Mutating a nanobody against a Methanoregula glyoxalase-family protein

The starting design is a 118-residue nanobody (VHH) that meets its target with all three CDR loops and part of its framework. The target is a glyoxalase/bleomycin resistance protein/dioxygenase from Methanoregula, possibly just one domain of it. Every structure and binding outcome here is computed, and none is measured.

Target sequence: MPNLTHFMIPADDVDRAKRFYAALLNWKIDPVVPSRDPGGIAAMQYHEITTGPVEPGALNTGGLYKRHQKEPILSFVRVEDIEGVVSKVEMLGGKIMMPVSEIPGVGLTAMILDTEGNLIGIWTPIE

Starting nanobody: QVQLVESGGGLVQPGGSLRLSCAASGFSLIHYDVNWYRQVPGQGLEWVTSITFLGYTAYADSVKGRFTVSRDNPKSTVSLQMNSLKPEDTGVYYCMAISALRLGNYHWGQGTQVTVSS

Computed backbone of the complex, before any changes:
Amino acid sequence: MPNLTHFMIPADDVDRAKRFYAALLNWKIDPVVPSRDPGGIAAMQYHEITTGPVEPGALNTGGLYKRHQKEPILSFVRVEDIEGVVSKVEMLGGKIMMPVSEIPGVGLTAMILDTEGNLIGIWTPIE
Amino acid sequence: QVQLVESGGGLVQPGGSLRLSCAASGFSLIHYDVNWYRQVPGQGLEWVTSITFLGYTAYADSVKGRFTVSRDNPKSTVSLQMNSLKPEDTGVYYCMAISALRLGNYHWGQGTQVTVSS
């Protein structure tokens, strides 16, 4: 039975959202700084969120990023057999938005719509 | 192994056109948003245009109507068609790919020089 393992919060103004969540919830929100980042641009696009302490049933890590369009908060489900899961989506009334593909350093990923039109991320870590 | 490489830069007269290419090798751009930035002499990096993994585009006001960004996922490329070039478009153009999942996954190209001069 797969779990949600990551969440992504889009923001039109990342710095404003960072201040809000840090002040309200005391979340730790730090930029992810790649080894090569001309002008510091990538570091401004994505921050890693660390929430409370690690405990059973808690989702402790997420991302805060610059919104590109009107996407909502995104949820990601970690699965063992991504090809098997994605192959059933259309039969069950969903839609495949992005087919299974590899993201280097992350693993295999896909994006689907459920029967209600919600965008859900599916992923399997690097083998 | 995994890299993003710009090409197509060069010297062009005002009013001319160039077509830049941003090519991924060792990975596919299908799950990536791609952004173009430029380093203008004496200034910091300036955002030029973006194309999302779903194909939506956005442009800086200074280039709207003159530049067109497009993607070809089977070829793992993004192209930037630059028309009606002006001297103020001179700079080093970088593409940057960021995963649609984000997860801190970024790729930057090394840049390609565009010079618009009489």
């Amino acid at each position: 039975m797969p779990n949600l393992t990551h969440f992504m919060i889009p923001a039109d103004d990342v710095d404003r959202a960072k201040r809000f969540y840090a002040a309200l919830l005391n979340w730790k929100i730090d930029p992810v700084v790649p080894s090569r980042d001309p002008g510091g641009i990538a570091a401004m696009q994505y921050h890693e969120i660390t929430t409370g302490p690690v405990e059973p049933g808690a989702l402790n890590t997420g991302g805060l990023y610059k919104r590109h369009q009107k996407e909502p908060i995104l949820s990601f489900v970690r699965v063992e057999d991504i090809e098997g899961v994605v192959s059933k989506v259309e039969m069950l009334g969903g839609k495949i938005m992005m087919p299974v593909s590899e993201i280097p350093g992350v693993g295999l990923t896909a994006m689907i719509l459920d029967t209600e039109g919600n965008l859900i991320g599916i992923w399997t870590p690097i083998e | 192994q995994v890299q993003l490489v710009e090409s197509g830069g060069g010297l062009v007269q005002p009013g001319g056109s160039l077509r830049l290419s941003c090519a991924a090798s060792g990975f596919s751009l299908i799950h990536y948003d791609v952004n173009w930035y430029r380093q203008v002499p004496g200034q910091g990096l300036e955002w030029v245009t973006s194309i999302t993994f779903l194909g939506y585009t956005a442009y800086a006001d200074s280039v709207k109507g003159r530049f067109t960004v497009s993607r070809d996922n089977p070829k793992s490329t993004v192209s930037l068609q630059m028309n009606s070039l002006k001297p103020e478009d001179t700079g080093v153009y970088y593409c940057m790919a960021i995963s649609a999942l984000r997860l801190g996954n970024y790729h930057w190209g090394q840049g390609t020089q565009v010079t618009v001069s009489s």

Numbering runs sequentially along each chain and follows no antibody scheme. The binder's CDR1 lies on the target's M98, P99 and I103, and CDR2 reaches its H68, Q69 and M98. CDR3 covers strand residues including the target's H6, M8, Y46 and F76, while the framework leans on the target's R36 to I41 stretch. All mutations are in the binder, and each design is compared with the reference, the best design so far.

What does L101Y do in CDR3? It is predicted to be damaging. The leucine packs against the target's F76, I103 and T109, whereas the tyrosine design cannot be placed reliably. A larger, rigid ring with a polar tip may fit this mostly nonpolar site poorly.

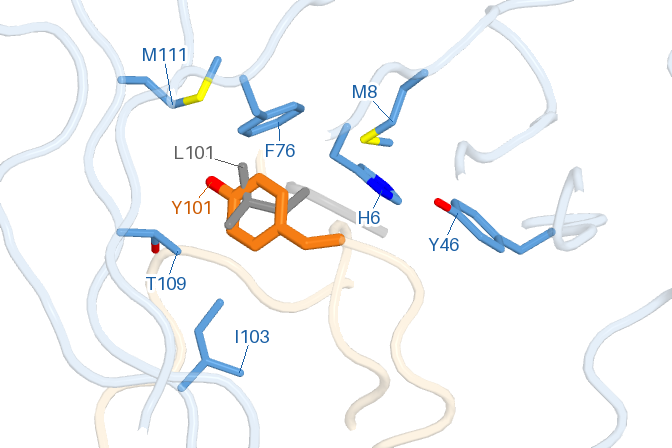
L101Y near the target's F76, I103 and T109, with the old side chain gray, the new one orange and target residues blue. Throughout, dashed lines are the polar contacts of just the one model drawn; a bond that most other predictions lack is treated as absent in the text.

How does Y56V+S99Y+L103I fare? The combination is predicted to be damaging. In the reference, Y56 in CDR2 touches the target's Q69, while in CDR3 S99 touches its I103 and L103 its H6 and V106. No dependable pose emerges after the change. Crowding at position 99 is plausible, but no mutation can be singled out.

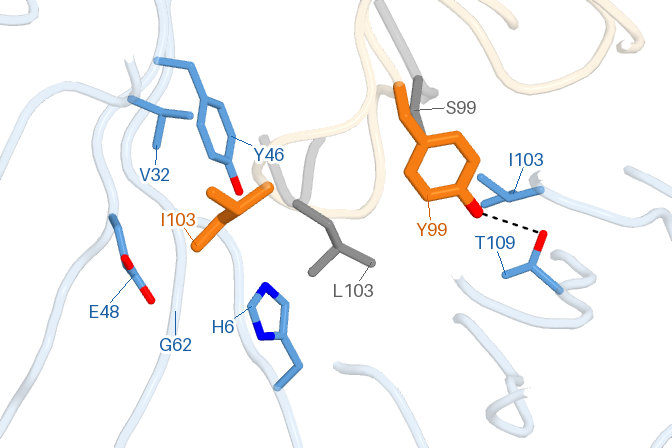
L103I and S99Y with the target's H6, Y46, I103 and T109.

What about L101D? The model predicts damage and finds no clear pose. Aspartate is shorter than leucine and charged, so it would probably give up packing on the target's F76 and I103 while shedding water with little in return.

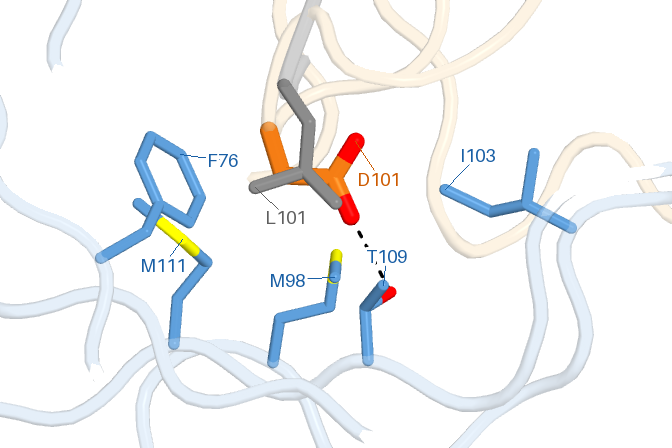
L101D beside the target's F76, I103 and T109.

What follows from S28T+I30L+L103I? This design is predicted to be advantageous and becomes the reference. In CDR1, residue 28 still only grazes the target's S101, and residue 30 stays on its M98 and P99. Residue 103 keeps the target's H6 and V106, while the binder's N105 loses its packing on the target's I103 and its hydrogen bond to the P104 backbone. These contacts do not explain the gain, though L103I is evidently acceptable in this company.

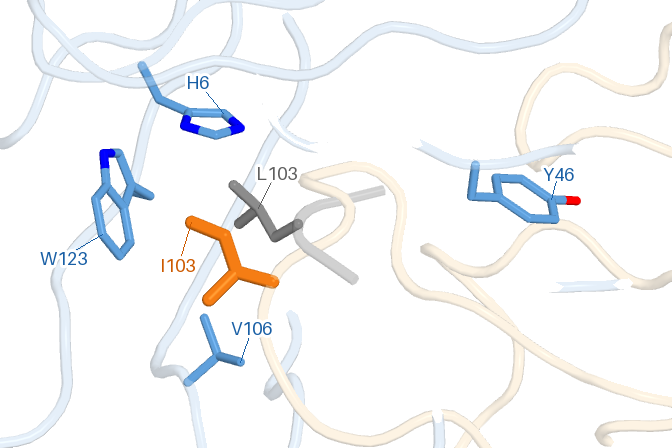
L103I among the target's H6, Y46, V106 and W123.

How does A100L affect CDR3? It is predicted to be severely damaging. The alanine only brushes the target's M8 and F76, and with leucine the binder has no trustworthy placement. The loop, as it sits in this reference, may not accommodate the extra bulk.

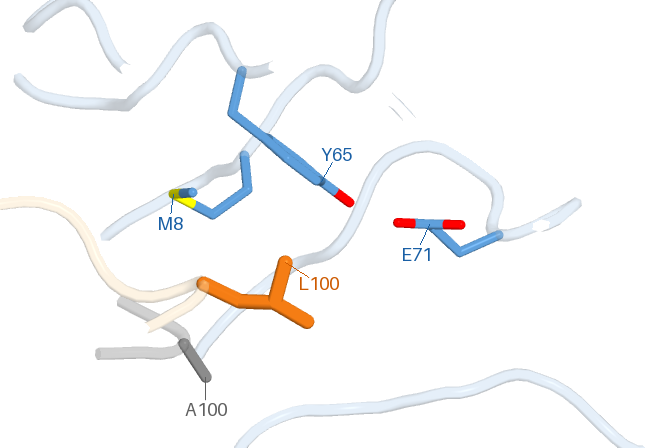
A100L with the target's M8, Y65 and E71.

And S99V, one position earlier? This too is predicted to be severely damaging, leaving the pose uncertain. Serine rests against the target's I103. Although valine might seem a good partner for isoleucine, its branching or lack of a hydroxyl may disturb the loop.

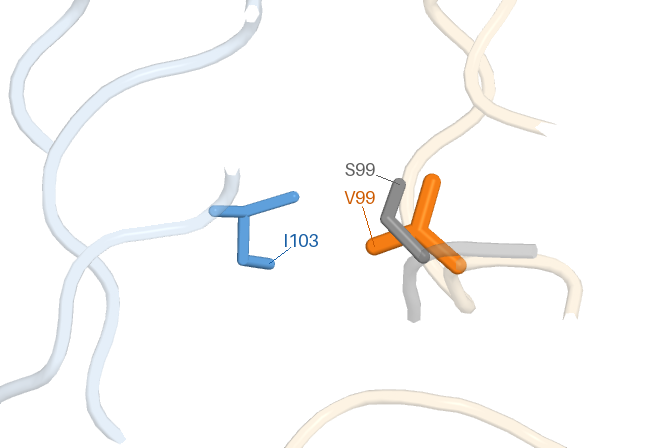
S99V next to the target's I103.

What happens with G104S in CDR3? The mutation is predicted to be advantageous and is carried into a new reference. Glycine skims the target's V106, while serine skims V32 and E48 instead. The binder's A100 gains a backbone hydrogen bond to the target's H6, and L101 gains its V106. The binder's R102 leaves the target's M8 and Y46, and framework L45 trades the target's I41 for D37. Since the serine makes so little contact, it probably helps by reshaping the loop.

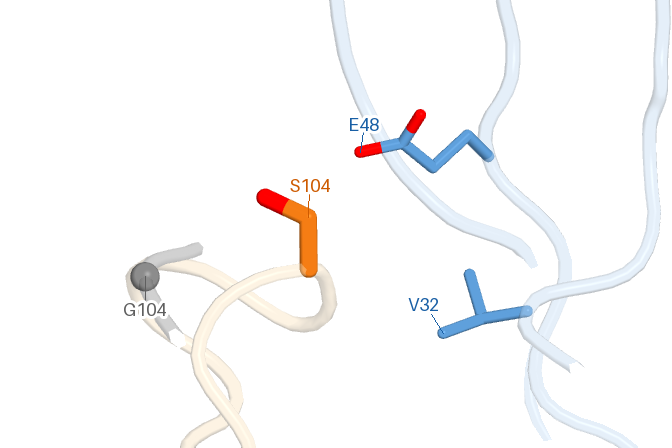
G104S near the target's V32 and E48, with the old binder laid onto the new pose.

What is the effect of N35S+S50K+S99A? It is predicted to be severely damaging, and no convincing pose remains. Beforehand, N35 in CDR1 just reaches the target's Y46, S50 in CDR2 lies on its H68, and S99 on its I103. A long, charged lysine might crowd that histidine, but either other mutation could be responsible.

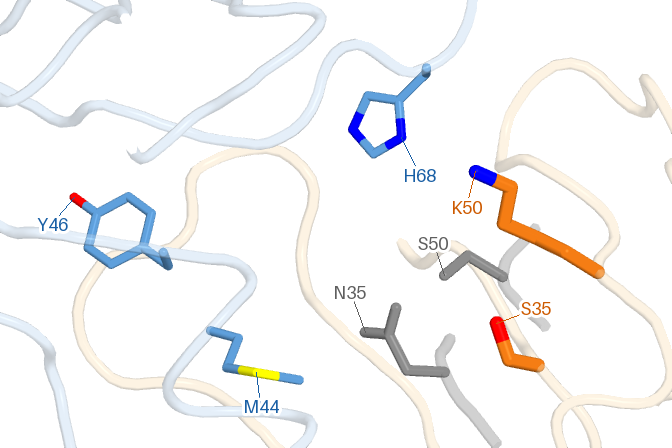
S50K and N35S with the target's M44, Y46 and H68.

How does N35H compare? It is predicted to be tolerated, and the reference stands. Histidine turns a glancing touch on the target's Y46 into packing and a hydrogen bond, while the binder's L45 loses the target's D37. A new hydrogen bond need not bring a net gain.

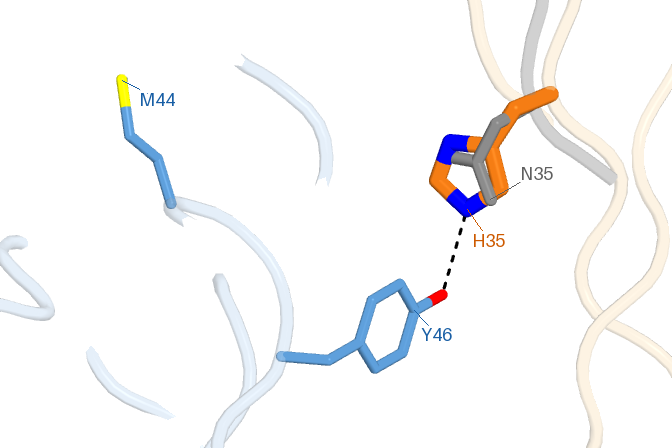
N35H beside the target's M44 and Y46.

What does L30I, a return to the starting residue, do? The model finds it tolerated, with no change of reference. Both isomers cover the target's M98 and P99, which suggests that this patch is indifferent to where the side chain branches.

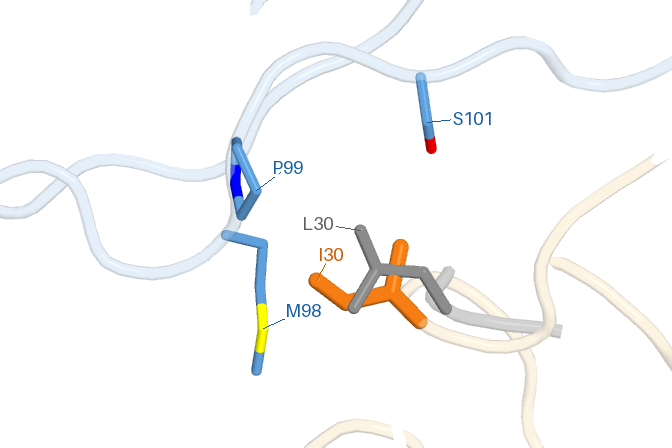
L30I against the target's M98, P99 and S101.

Where does T28D+S50R+L101E lead? The design is predicted to be severely damaging and cannot be positioned with confidence. Charges replace a threonine at the edge of the target's S101, a serine on its H68, and a leucine now on its F76, V106 and W123. Burying glutamate there is a likely cost, echoing L101D, though it is not isolated here.

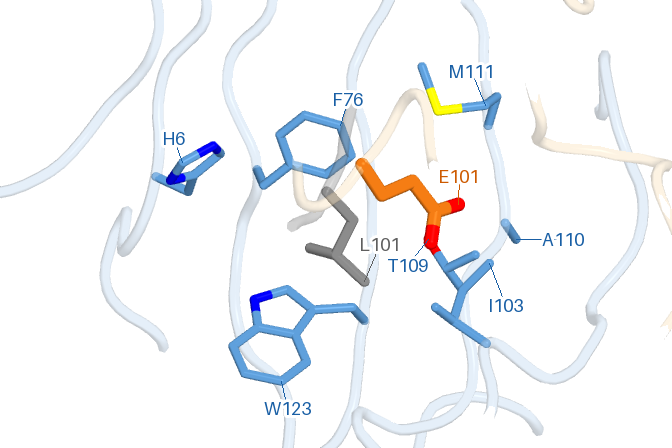
L101E near the target's F76, I103 and W123, with the variant laid onto the earlier design's pose.

What comes of A58T in CDR2? It is predicted to be damaging. Threonine contacts the target's H68 just as alanine does. The binder's Y106 gains a hydrogen bond to the target's V33 backbone, but its L45 loses the target's D37 and its F53 loses L74. The added bulk may nudge the binder out of position.

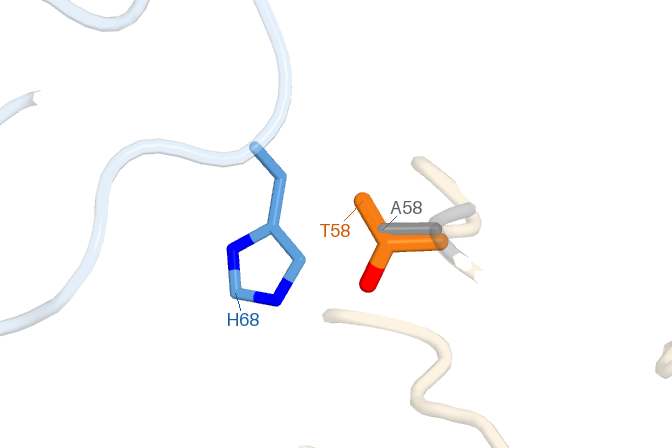
A58T against the target's H68.

How does CDR2 respond to F53Y+L54R+Y56M? Together they are predicted to be severely damaging, with no settled pose. In the reference, F53 packs on the target's L74, M98 and M111, L54 on its L119, and Y56 on its Q69 and E71. A hydroxyl and a charge may suit the nonpolar patch badly, but their effects cannot be separated from that of Y56M.

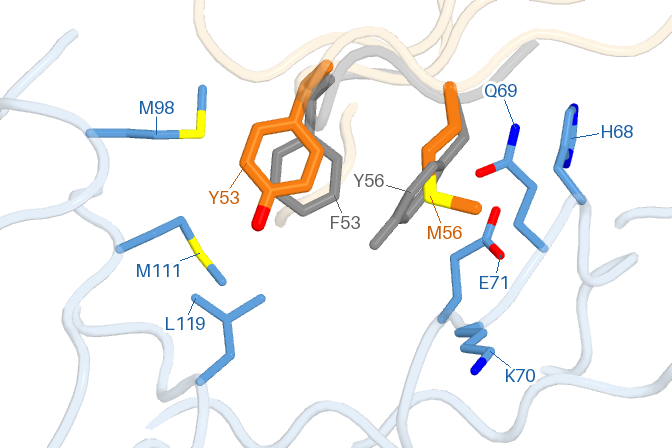
F53Y and Y56M near the target's Q69, E71, M98 and M111, with the variant laid onto the earlier design's pose.

What does L54D do alone? It is predicted to be severely damaging, and the placement is again unreliable. Leucine meets the target's L119 in a hydrophobic contact that a short carboxylate is unlikely to replace.

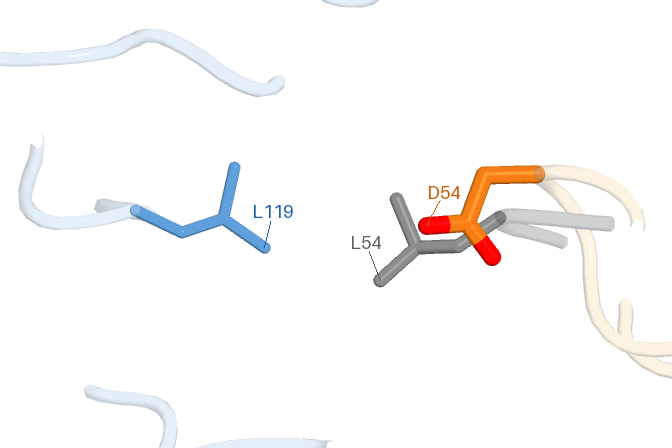
L54D by the target's L119, with the variant laid onto the earlier design's pose.

What about G26S+F53A+Y56H? The set is predicted to be severely damaging. Residue 26 in CDR1 has no lasting target contact either way. A53 keeps the target's M98 but loses L74 and M111, and H56 stays on its Q69, adding a backbone hydrogen bond but losing E71. The binder's H31 gains the target's I103 and L54 gains M98, while A100 loses its bond to the target's H6. Removing the phenyl ring is a plausible cause, though not tested alone.

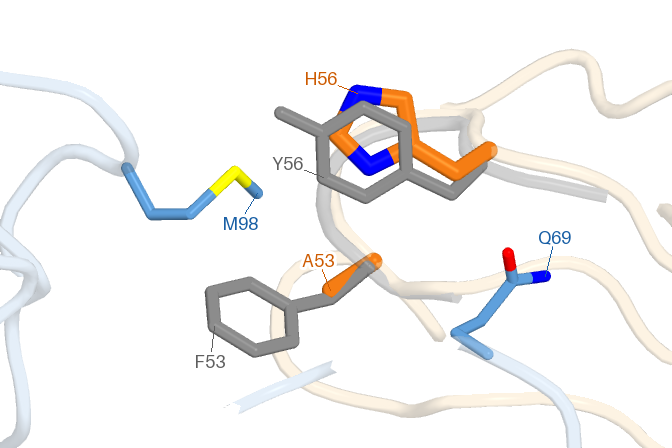
Y56H and F53A with the target's Q69 and M98, with the old binder laid onto the new pose.

How does L30M+T57L+A100L turn out? It is predicted to be advantageous and takes over as the reference. M30 keeps the target's M98 and P99. In CDR2, residue 57 goes from grazing the target's H68 and Q69 to a backbone hydrogen bond with Q69. L100 keeps the backbone bond to the target's H6 and exchanges F76 for M8, Y46, Y65 and L74. The binder's H31 gains the target's I103, and its T52 loses H68. A100L is severely damaging on the earlier reference, so G104S or the accompanying mutations may make room for it. None of the three can be credited alone.

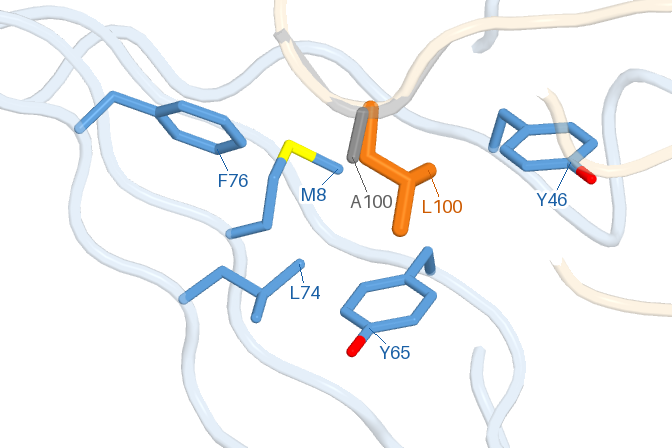
A100L among the target's M8, Y46, Y65, L74 and F76.

That design, S28T+I30M+T57L+A100L+L103I+G104S relative to the start, is the best overall. It is predicted to be far better than the starting design, with moderate confidence in its interface.

Final nanobody: QVQLVESGGGLVQPGGSLRLSCAASGFTLMHYDVNWYRQVPGQGLEWVTSITFLGYLAYADSVKGRFTVSRDNPKSTVSLQMNSLKPEDTGVYYCMAISLLRISNYHWGQGTQVTVSS

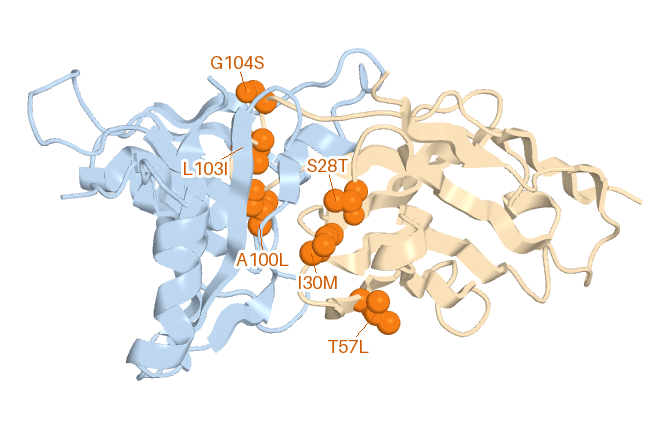
The final complex, with the target pale blue, the binder pale orange and side chains that differ from the start as orange spheres.

For this target, the predictions favor nonpolar side chains on its strands. In the binder, that means L101 on the target's F76, V106 and W123, F53 on its L74, M98 and M111, and L54 on its L119. Binder position 30 accepts isoleucine, leucine or methionine over the target's M98 and P99, beside H31, which both packs and hydrogen bonds. The predictions also favor serine at binder positions 99 and 104 and alanine at 58. Leucine at 100 fits among the target's M8, Y46, Y65 and L74, but only in the right surroundings. They disfavor aspartate at binder positions 54 and 101, tyrosine at 101, valine at 99 and threonine at 58. Less certainly, they argue against long basic residues at 50 and replacing the phenylalanine at 53.